# Substitutions in a minibinder against a CBS domain-containing protein

The starting design was a 78-residue minibinder that rested on its target, a CBS domain-containing protein, mainly through its first and third helices and an acidic loop.

Target sequence: MEISSFLLPKDQVAYITSSISMREALEQLENHYYSAIPIIDDAGKYVGTLSEGDLLWKLKNTDGLSFANMNEVTVGTIQRHVHNESVEIHAQMEDMLTLAADQNFVPVVDDSGIFLGIIRRKDIIEYYTRNITD

Starting binder: QSSSELRETLIAFARAFKKRFVYILKESGLLSSVSSLSPEEIMDILFDYYEKNGFGPDDDDYDVDDDDVEIVLSIFQR

Computed backbone of the complex, before any changes:
Amino acid sequence: MEISSFLLPKDQVAYITSSISMREALEQLENHYYSAIPIIDDAGKYVGTLSEGDLLWKLKNTDGLSFANMNEVTVGTIQRHVHNESVEIHAQMEDMLTLAADQNFVPVVDDSGIFLGIIRRKDIIEYYTRNITD
Amino acid sequence: QSSSELRETLIAFARAFKKRFVYILKESGLLSSVSSLSPEEIMDILFDYYEKNGFGPDDDDYDVDDDDVEIVLSIFQR
């Protein structure tokens, strides 16, 4: 079983760029029911993960920040507290499973760090649960 | 910041984090009393939760009722 068998490709995944505003990021999270979302740079490389907790932390720790002026804050300036580590598409299944134990999704990249999509812990659990209970 | 401004911000976060928001209140034992909490108290509860539990995501397995989500959102919108 290759890790590509679990891949949710980039065109089926919500992601953001570091150049969008905090308001836009909040709207993306609202529309997709994710507590965290991958951040991609302008070259298409995976650079990190933004979480709902990062947004709340930014709000609480920035005097005068509110929903009314969130469009003035760029995602790239928000301190991140969640560090979902990525795997390469050709990595061993064991390496991916080790990350999935600690991360609700595992970003997948190519040899150059270009974001290819994610693997969801939920899909891994469903696959192995189906194969055991059937 | 004004209480009204904080309430509008809480509504935006509740809309974005729906099930997570309800889950945090439930895990804090405050779901049944949410209508009696000020916006400031709710923000402190949310921040305390993330500081204690990390900012890590378990967003796919929230055991919360959709009816509870609607009730919480309606309290902030009334």

All structures and binding outcomes here were computed, and none was measured in an experiment.

From helix 1, binder F13 and F17 covered a hydrophobic patch comprising target L26, L29, L55, L56, L59 and M70. Helix 3 laid binder M43, L46, F47 and Y50 along the target helix running from E52 to K60. In the following loop, binder F55 lay against target G53, W57 and H81, while binder D58 formed a salt bridge with target R121. Each trial started from the best design so far, called the parent.

## Trial 1: Y50T/P57I

Binder Y50, in helix 3, hydrogen-bonded to target E52 and touched target G53 and L56, while loop residue P57 rested on target A36 and N104. The binder with Y50T/P57I was predicted to outbind the parent, and both substitutions were carried forward.

T50 touched only target G53, and the I57 backbone hydrogen-bonded to target S35. Replacing proline frees a backbone amide, which may have helped, but the two effects were not separated.

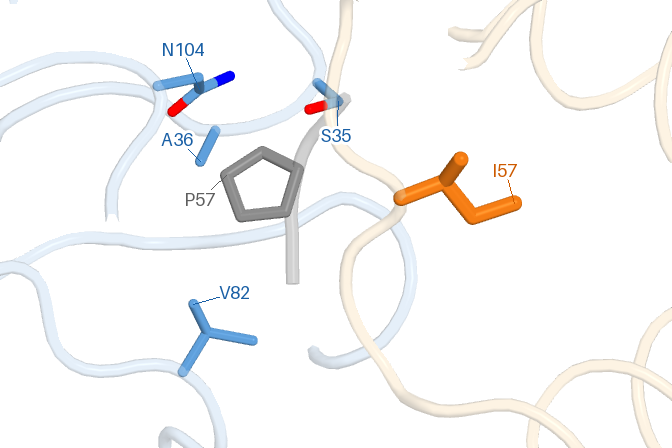
P57I near target S35, A36 and N104, with the old side chain gray, the new one orange and target residues blue. Throughout, dashed lines are the polar contacts of just the one model drawn; a bond that most other predictions lack is treated as absent in the text.

## Trial 2: F47D/F55L

Binder F47 covered target L56, L59 and K60. Binder F55 contacted target G53, W57 and H81, and its backbone hydrogen-bonded to target S51 and G53. In the prediction, the F47D/F55L variant performed far worse than the parent and was dropped.

No reliable pose emerged. Removing two rings and putting a carboxylate beside leucines probably undermined the hydrophobic interface.

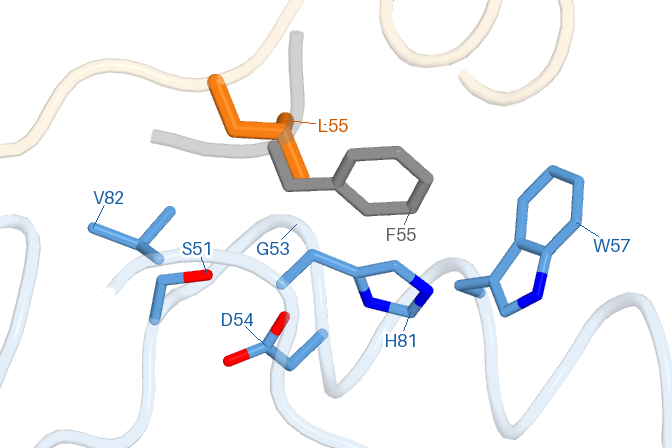
F55L laid onto the parent's pose, near target G53, W57 and H81.

## Trial 3: D59G

Binder D59, in the acidic loop, touched target Y34 and hydrogen-bonded to target S35 and N104. D59G registered as a possible neutral change in predicted affinity, and the parent was kept.

Glycine only grazed target N104 and R121, and binder D60 lost its salt bridge to target R121. These polar contacts may have been worth little more than the bonds to water they replaced.

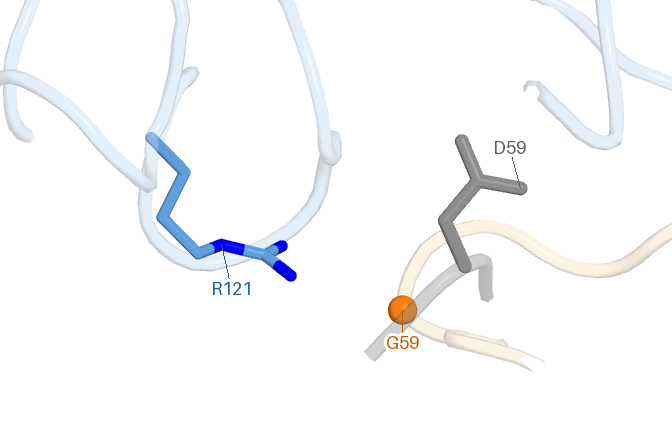
D59G near target R121, with the parent laid onto the new pose.

## Trial 4: F55Q

Glutamine replaced the binder ring lying against target G53, W57 and H81. After F55Q, the binder showed a large loss in predicted affinity relative to the parent, so F55 stayed.

The complex could not be placed with confidence. Target G53, having no side chain, probably leaves a shallow shelf that a flat ring covers better than a flexible amide.

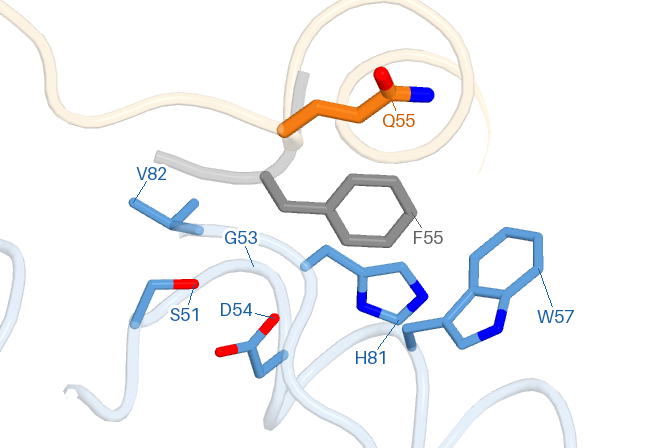
F55Q laid onto the parent's pose, beside target G53, W57 and H81.

## Trial 5: E51D/F55H

Binder E51, in helix 3, leaned on target W57 and paired with target K60, while binder F55 met the same tryptophan. The binder with E51D/F55H was predicted to underperform the parent and was set aside.

Its pose was uncertain. Histidine is smaller and more polar than phenylalanine, and aspartate has less reach than glutamate, so either could have contributed.

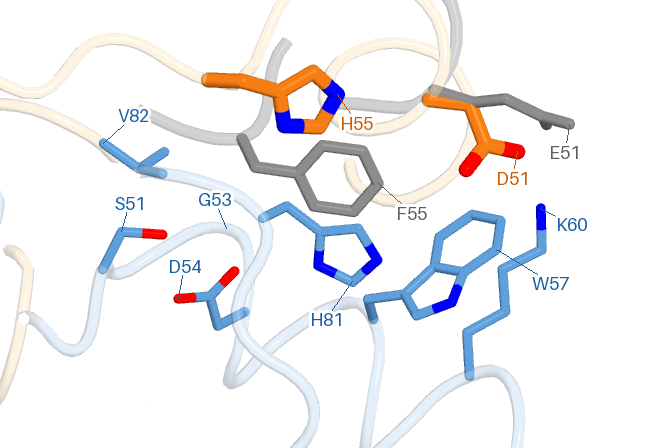
E51D/F55H laid onto the parent's pose, near target W57, K60 and H81.

## Trial 6: G56I

Binder loop residue G56 only brushed target S51 and V82. As modelled, the G56I variant performed on par with the parent and was not adopted.

Isoleucine reached target A36 and V82, but binder D59 lost its contact with target Y34 and its bond to the target S35 backbone. The gains and losses may have cancelled.

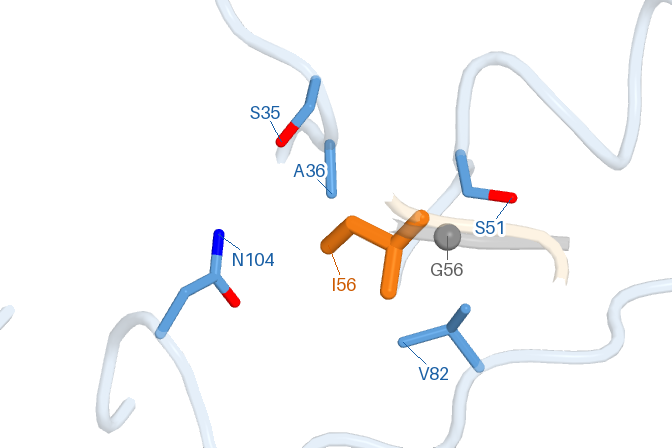
G56I among target A36, S51 and V82.

## Trial 7: A16V/K18G

Binder A16, in helix 1, touched target L26, and binder K18 hydrogen-bonded to the backbone of target E30. The prediction flagged A16V/K18G for a possible affinity loss, and the parent stood.

V16 still met target L26, but G18 had no lasting contact, and binder F17 traded target L26 and L29 for L56. Valine and glycine both favor helices less than the residues they replaced, which may have unsettled the helix end.

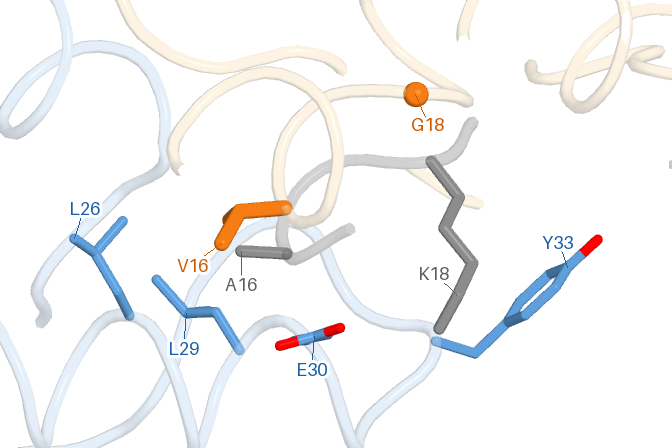
A16V/K18G beside target L26, L29, E30 and Y33.

## Trial 8: F47E/D60W

Binder F47 lay across target L56, L59 and K60, and binder D60 paired with target R121. After F47E/D60W, computed affinity fell below the parent's, and neither substitution was kept.

E47 touched target W57 and formed a salt bridge with target K60, while W60 spread over a patch including target Y34, F105 and I118. The binder shifted, however, and its T9 lost target L59 and F67. The new contacts apparently did not repay the lost packing on the leucines.

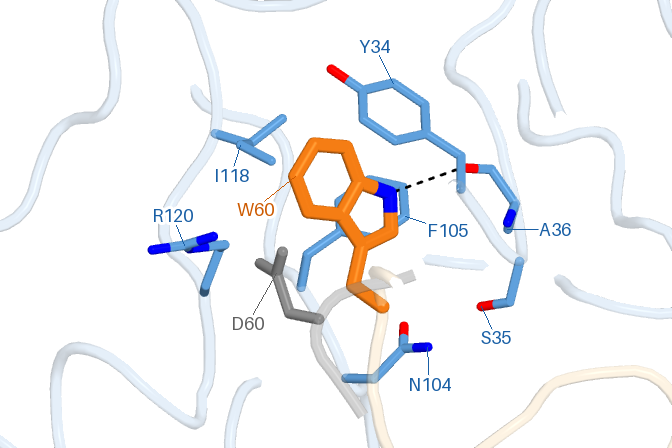
D60W near target Y34, F105 and I118, with the parent laid onto the new pose.

## Trial 9: E51T/G56V

Binder E51 engaged target W57 and K60, and binder G56 skimmed target S51 and V82. The binder with E51T/G56V was predicted to underperform the parent by a wide margin and was discarded.

There was no dependable pose to inspect. Since isoleucine had been tolerated at binder position 56, suspicion fell on the loss of E51, though this was not isolated.

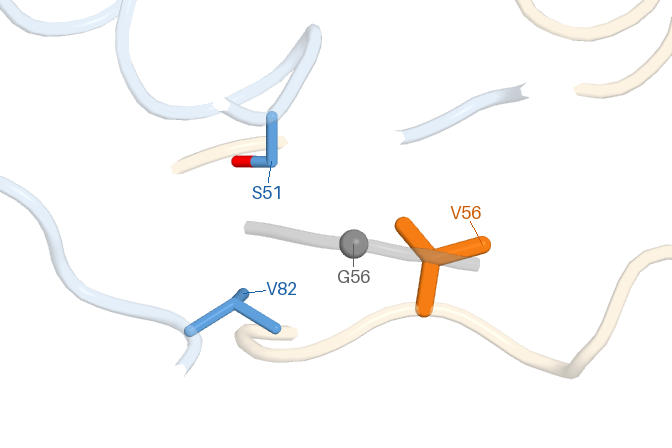
G56V laid onto the parent's pose, near target S51 and V82.

## Trial 10: I45V/F47Y

In helix 3, binder I45 had no persistent target contact, whereas F47 covered target L56, L59 and K60. The I45V/F47Y variant was computed to perform about as well as the parent, which was retained.

V45 stayed out of the interface, and Y47 kept target L59 and K60 but not L56. Preserving the ring probably preserved most of the useful packing.

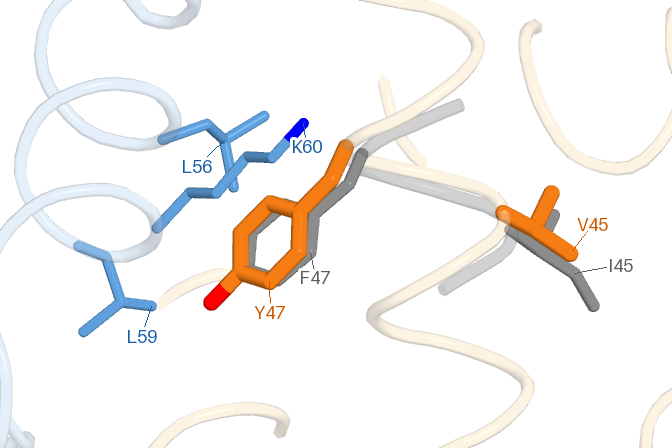
I45V/F47Y with target L56, L59 and K60.

## Trial 11: A16Y

Tyrosine replaced binder A16, whose methyl group sat against target L26. A16Y was flagged for a possible loss of predicted affinity, so alanine remained.

The ring reached target L26, E27, E30 and F67, but binder T9 lost target L59 and F67, and binder F13 lost target L55. The extra bulk probably disturbed the seating of helix 1.

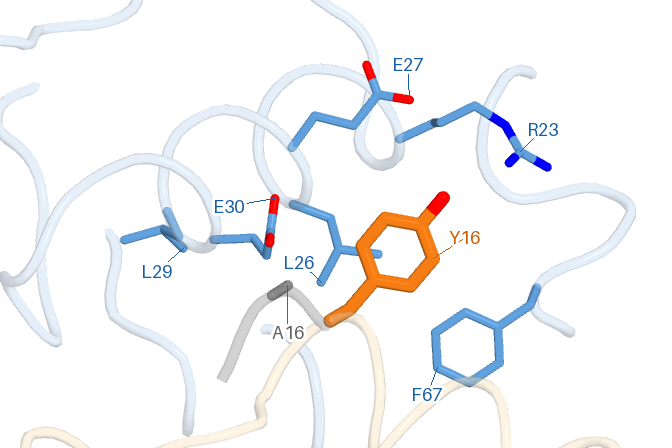
A16Y among target L26, E27, E30 and F67.

## Trial 12: F13A/R15E

Binder F13 nestled among target L26, L55, L56, L59 and M70, and binder R15 touched target E30. After F13A/R15E, predicted affinity dropped far below the parent's, and the pair was rejected.

No convincing pose was found. Alanine probably left the hydrophobic patch uncovered, and glutamate may have repelled target E30.

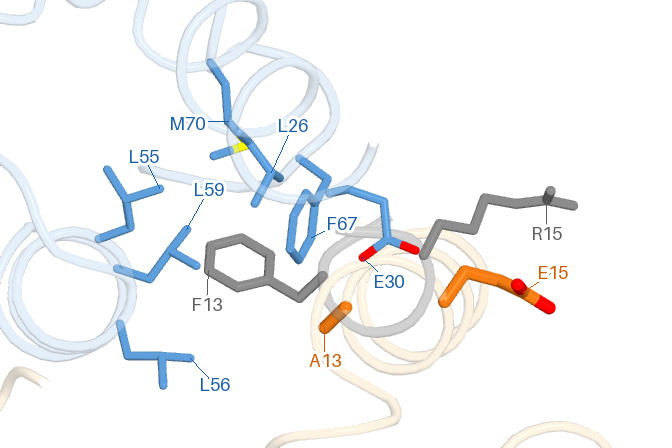
F13A/R15E with target E30, L55, L56 and L59.

## Trial 13: F13I

Isoleucine replaced binder F13, the ring contacting target L26, L55, L56, L59 and M70. The binder with F13I was predicted to outbind the parent by a wide margin and became the new parent.

I13 touched only target L56 and L59, and binder F17 exchanged target L26 and L29 for L56. A compact hydrophobe may have let helix 1 seat more comfortably. The same F17 exchange accompanied the loss in trial 7, however, so contacts alone did not explain the gain.

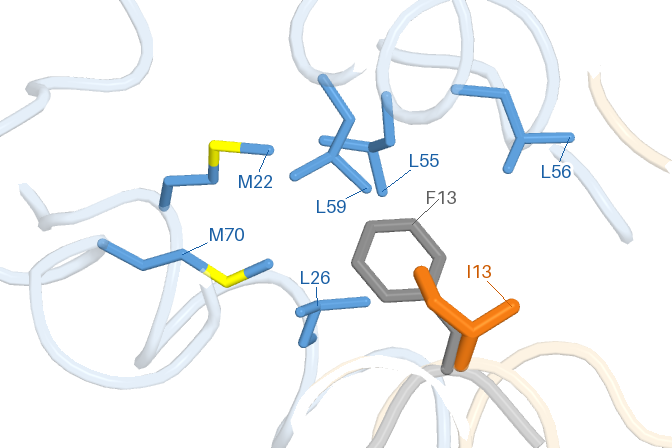
F13I among target L26, L55, L56, L59 and M70.

## Trial 14: M43N/Y62N

Binder M43, in helix 3, made glancing contact with target L59, as loop residue Y62 did with target S35 and E52. In the prediction, the M43N/Y62N variant performed far worse than the parent and was dropped.

The pose was unresolved, and such light contacts did not explain the loss. Either side chain may have supported the binder's own fold.

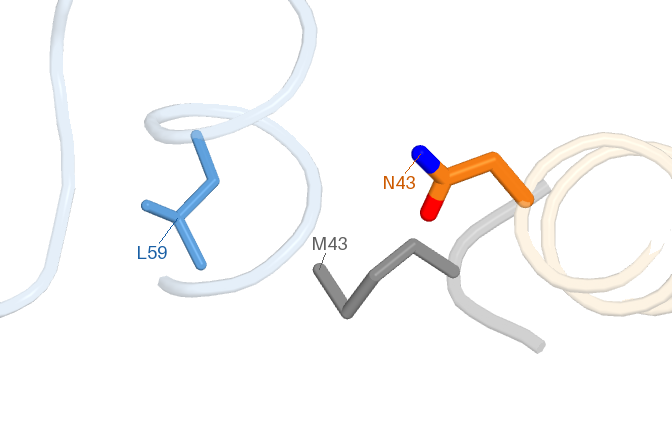
M43N laid onto the parent's pose, near target L59.

## Trial 15: F47Y/F55Y

Binder F47 rested on target L56, L59 and K60, and binder F55 on target G53, W57 and H81. The prediction flagged F47Y/F55Y for a possible affinity gain, and both were carried forward.

The tyrosines kept the same contacts and added no hydrogen bond to the target, leaving the cause unclear. The neutral result with I45V/F47Y hinted at F55Y, but that trial had a different parent.

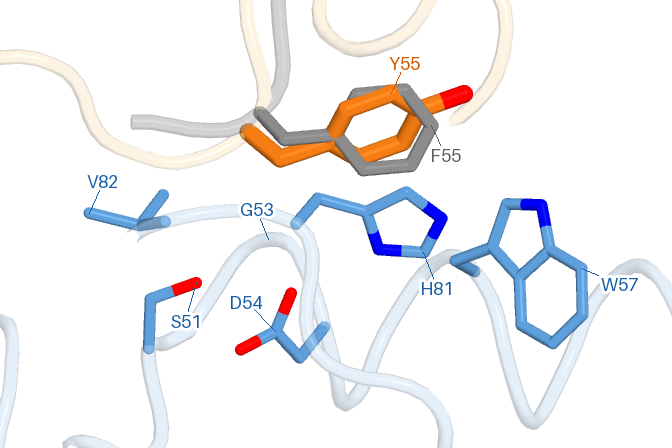
F55Y against target G53, W57 and H81.

## Trial 16: Y47F/T50Y

Binder Y47 covered target L56, L59 and K60, while binder T50 just reached target G53 and L56. After Y47F/T50Y restored the starting residues, the binder showed lower predicted affinity than the parent, which was kept.

F47 held the same contacts, and Y50 regained its packing and its hydrogen bond to target E52. Burying that carboxylate may have cost more than the bond returned, although Y47F could also have contributed.

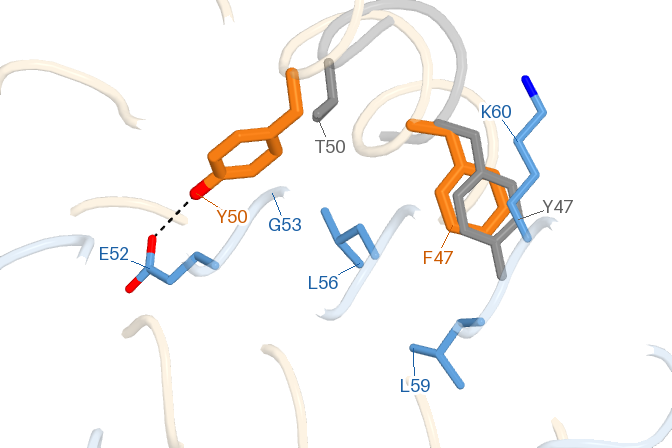
Y47F/T50Y along target E52, G53, L56, L59 and K60.

## Trial 17: I13F/T50Y

Binder I13 sat on target L56 and L59, and binder T50 lightly met target G53 and L56. The binder with I13F/T50Y was predicted to underperform the parent and was not kept.

The pose shifted, leaving F13 on target L56 alone and Y50 bonded to target E52. Binder Y47 lost target L59, and binder Y55 lost its backbone bond to target S51. Together, the two rings may have crowded the interface.

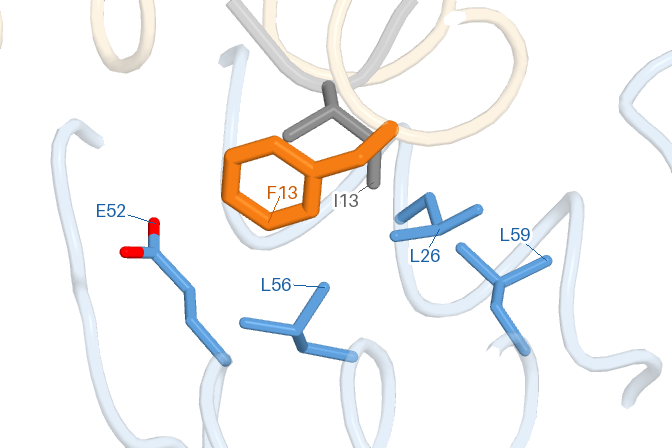
I13F near target L26, E52, L56 and L59.

## The final design and what the target wants

The best design came from trial 15 and carried F13I/F47Y/Y50T/F55Y/P57I. It was predicted to bind far better than the start, with a confidently modelled interface.

Final binder: QSSSELRETLIAIARAFKKRFVYILKESGLLSSVSSLSPEEIMDILYDYTEKNGYGIDDDDYDVDDDDVEIVLSIFQR

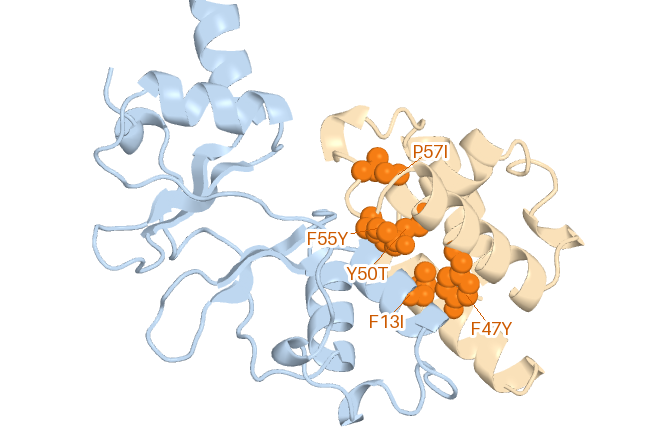
The final complex, with the target pale blue, the binder pale orange and side chains that differ from the start as orange spheres.

The predictions favored hydrophobic cover over target L55, L56 and L59, supplied by binder I13, F17, L46 and an aromatic residue at 47. Isoleucine over phenylalanine at binder position 13 was the clearest single gain. They also favored phenylalanine or tyrosine at binder position 55, against target G53, W57 and H81, with small residues at binder position 16 and probably 50. Around this core, binder R15 paired with target E30, binder E51 with target K60, and binder D58 and D60 with target R121.

On the binder, the predictions argued against glutamine at 55 and bulk at 16. From paired substitutions only, they also disfavored acids at 47, alanine at 13, shorter residues at 51 and asparagines at 43 and 62. Extra contacts were a poor guide to predicted affinity, especially when they came at the expense of existing ones.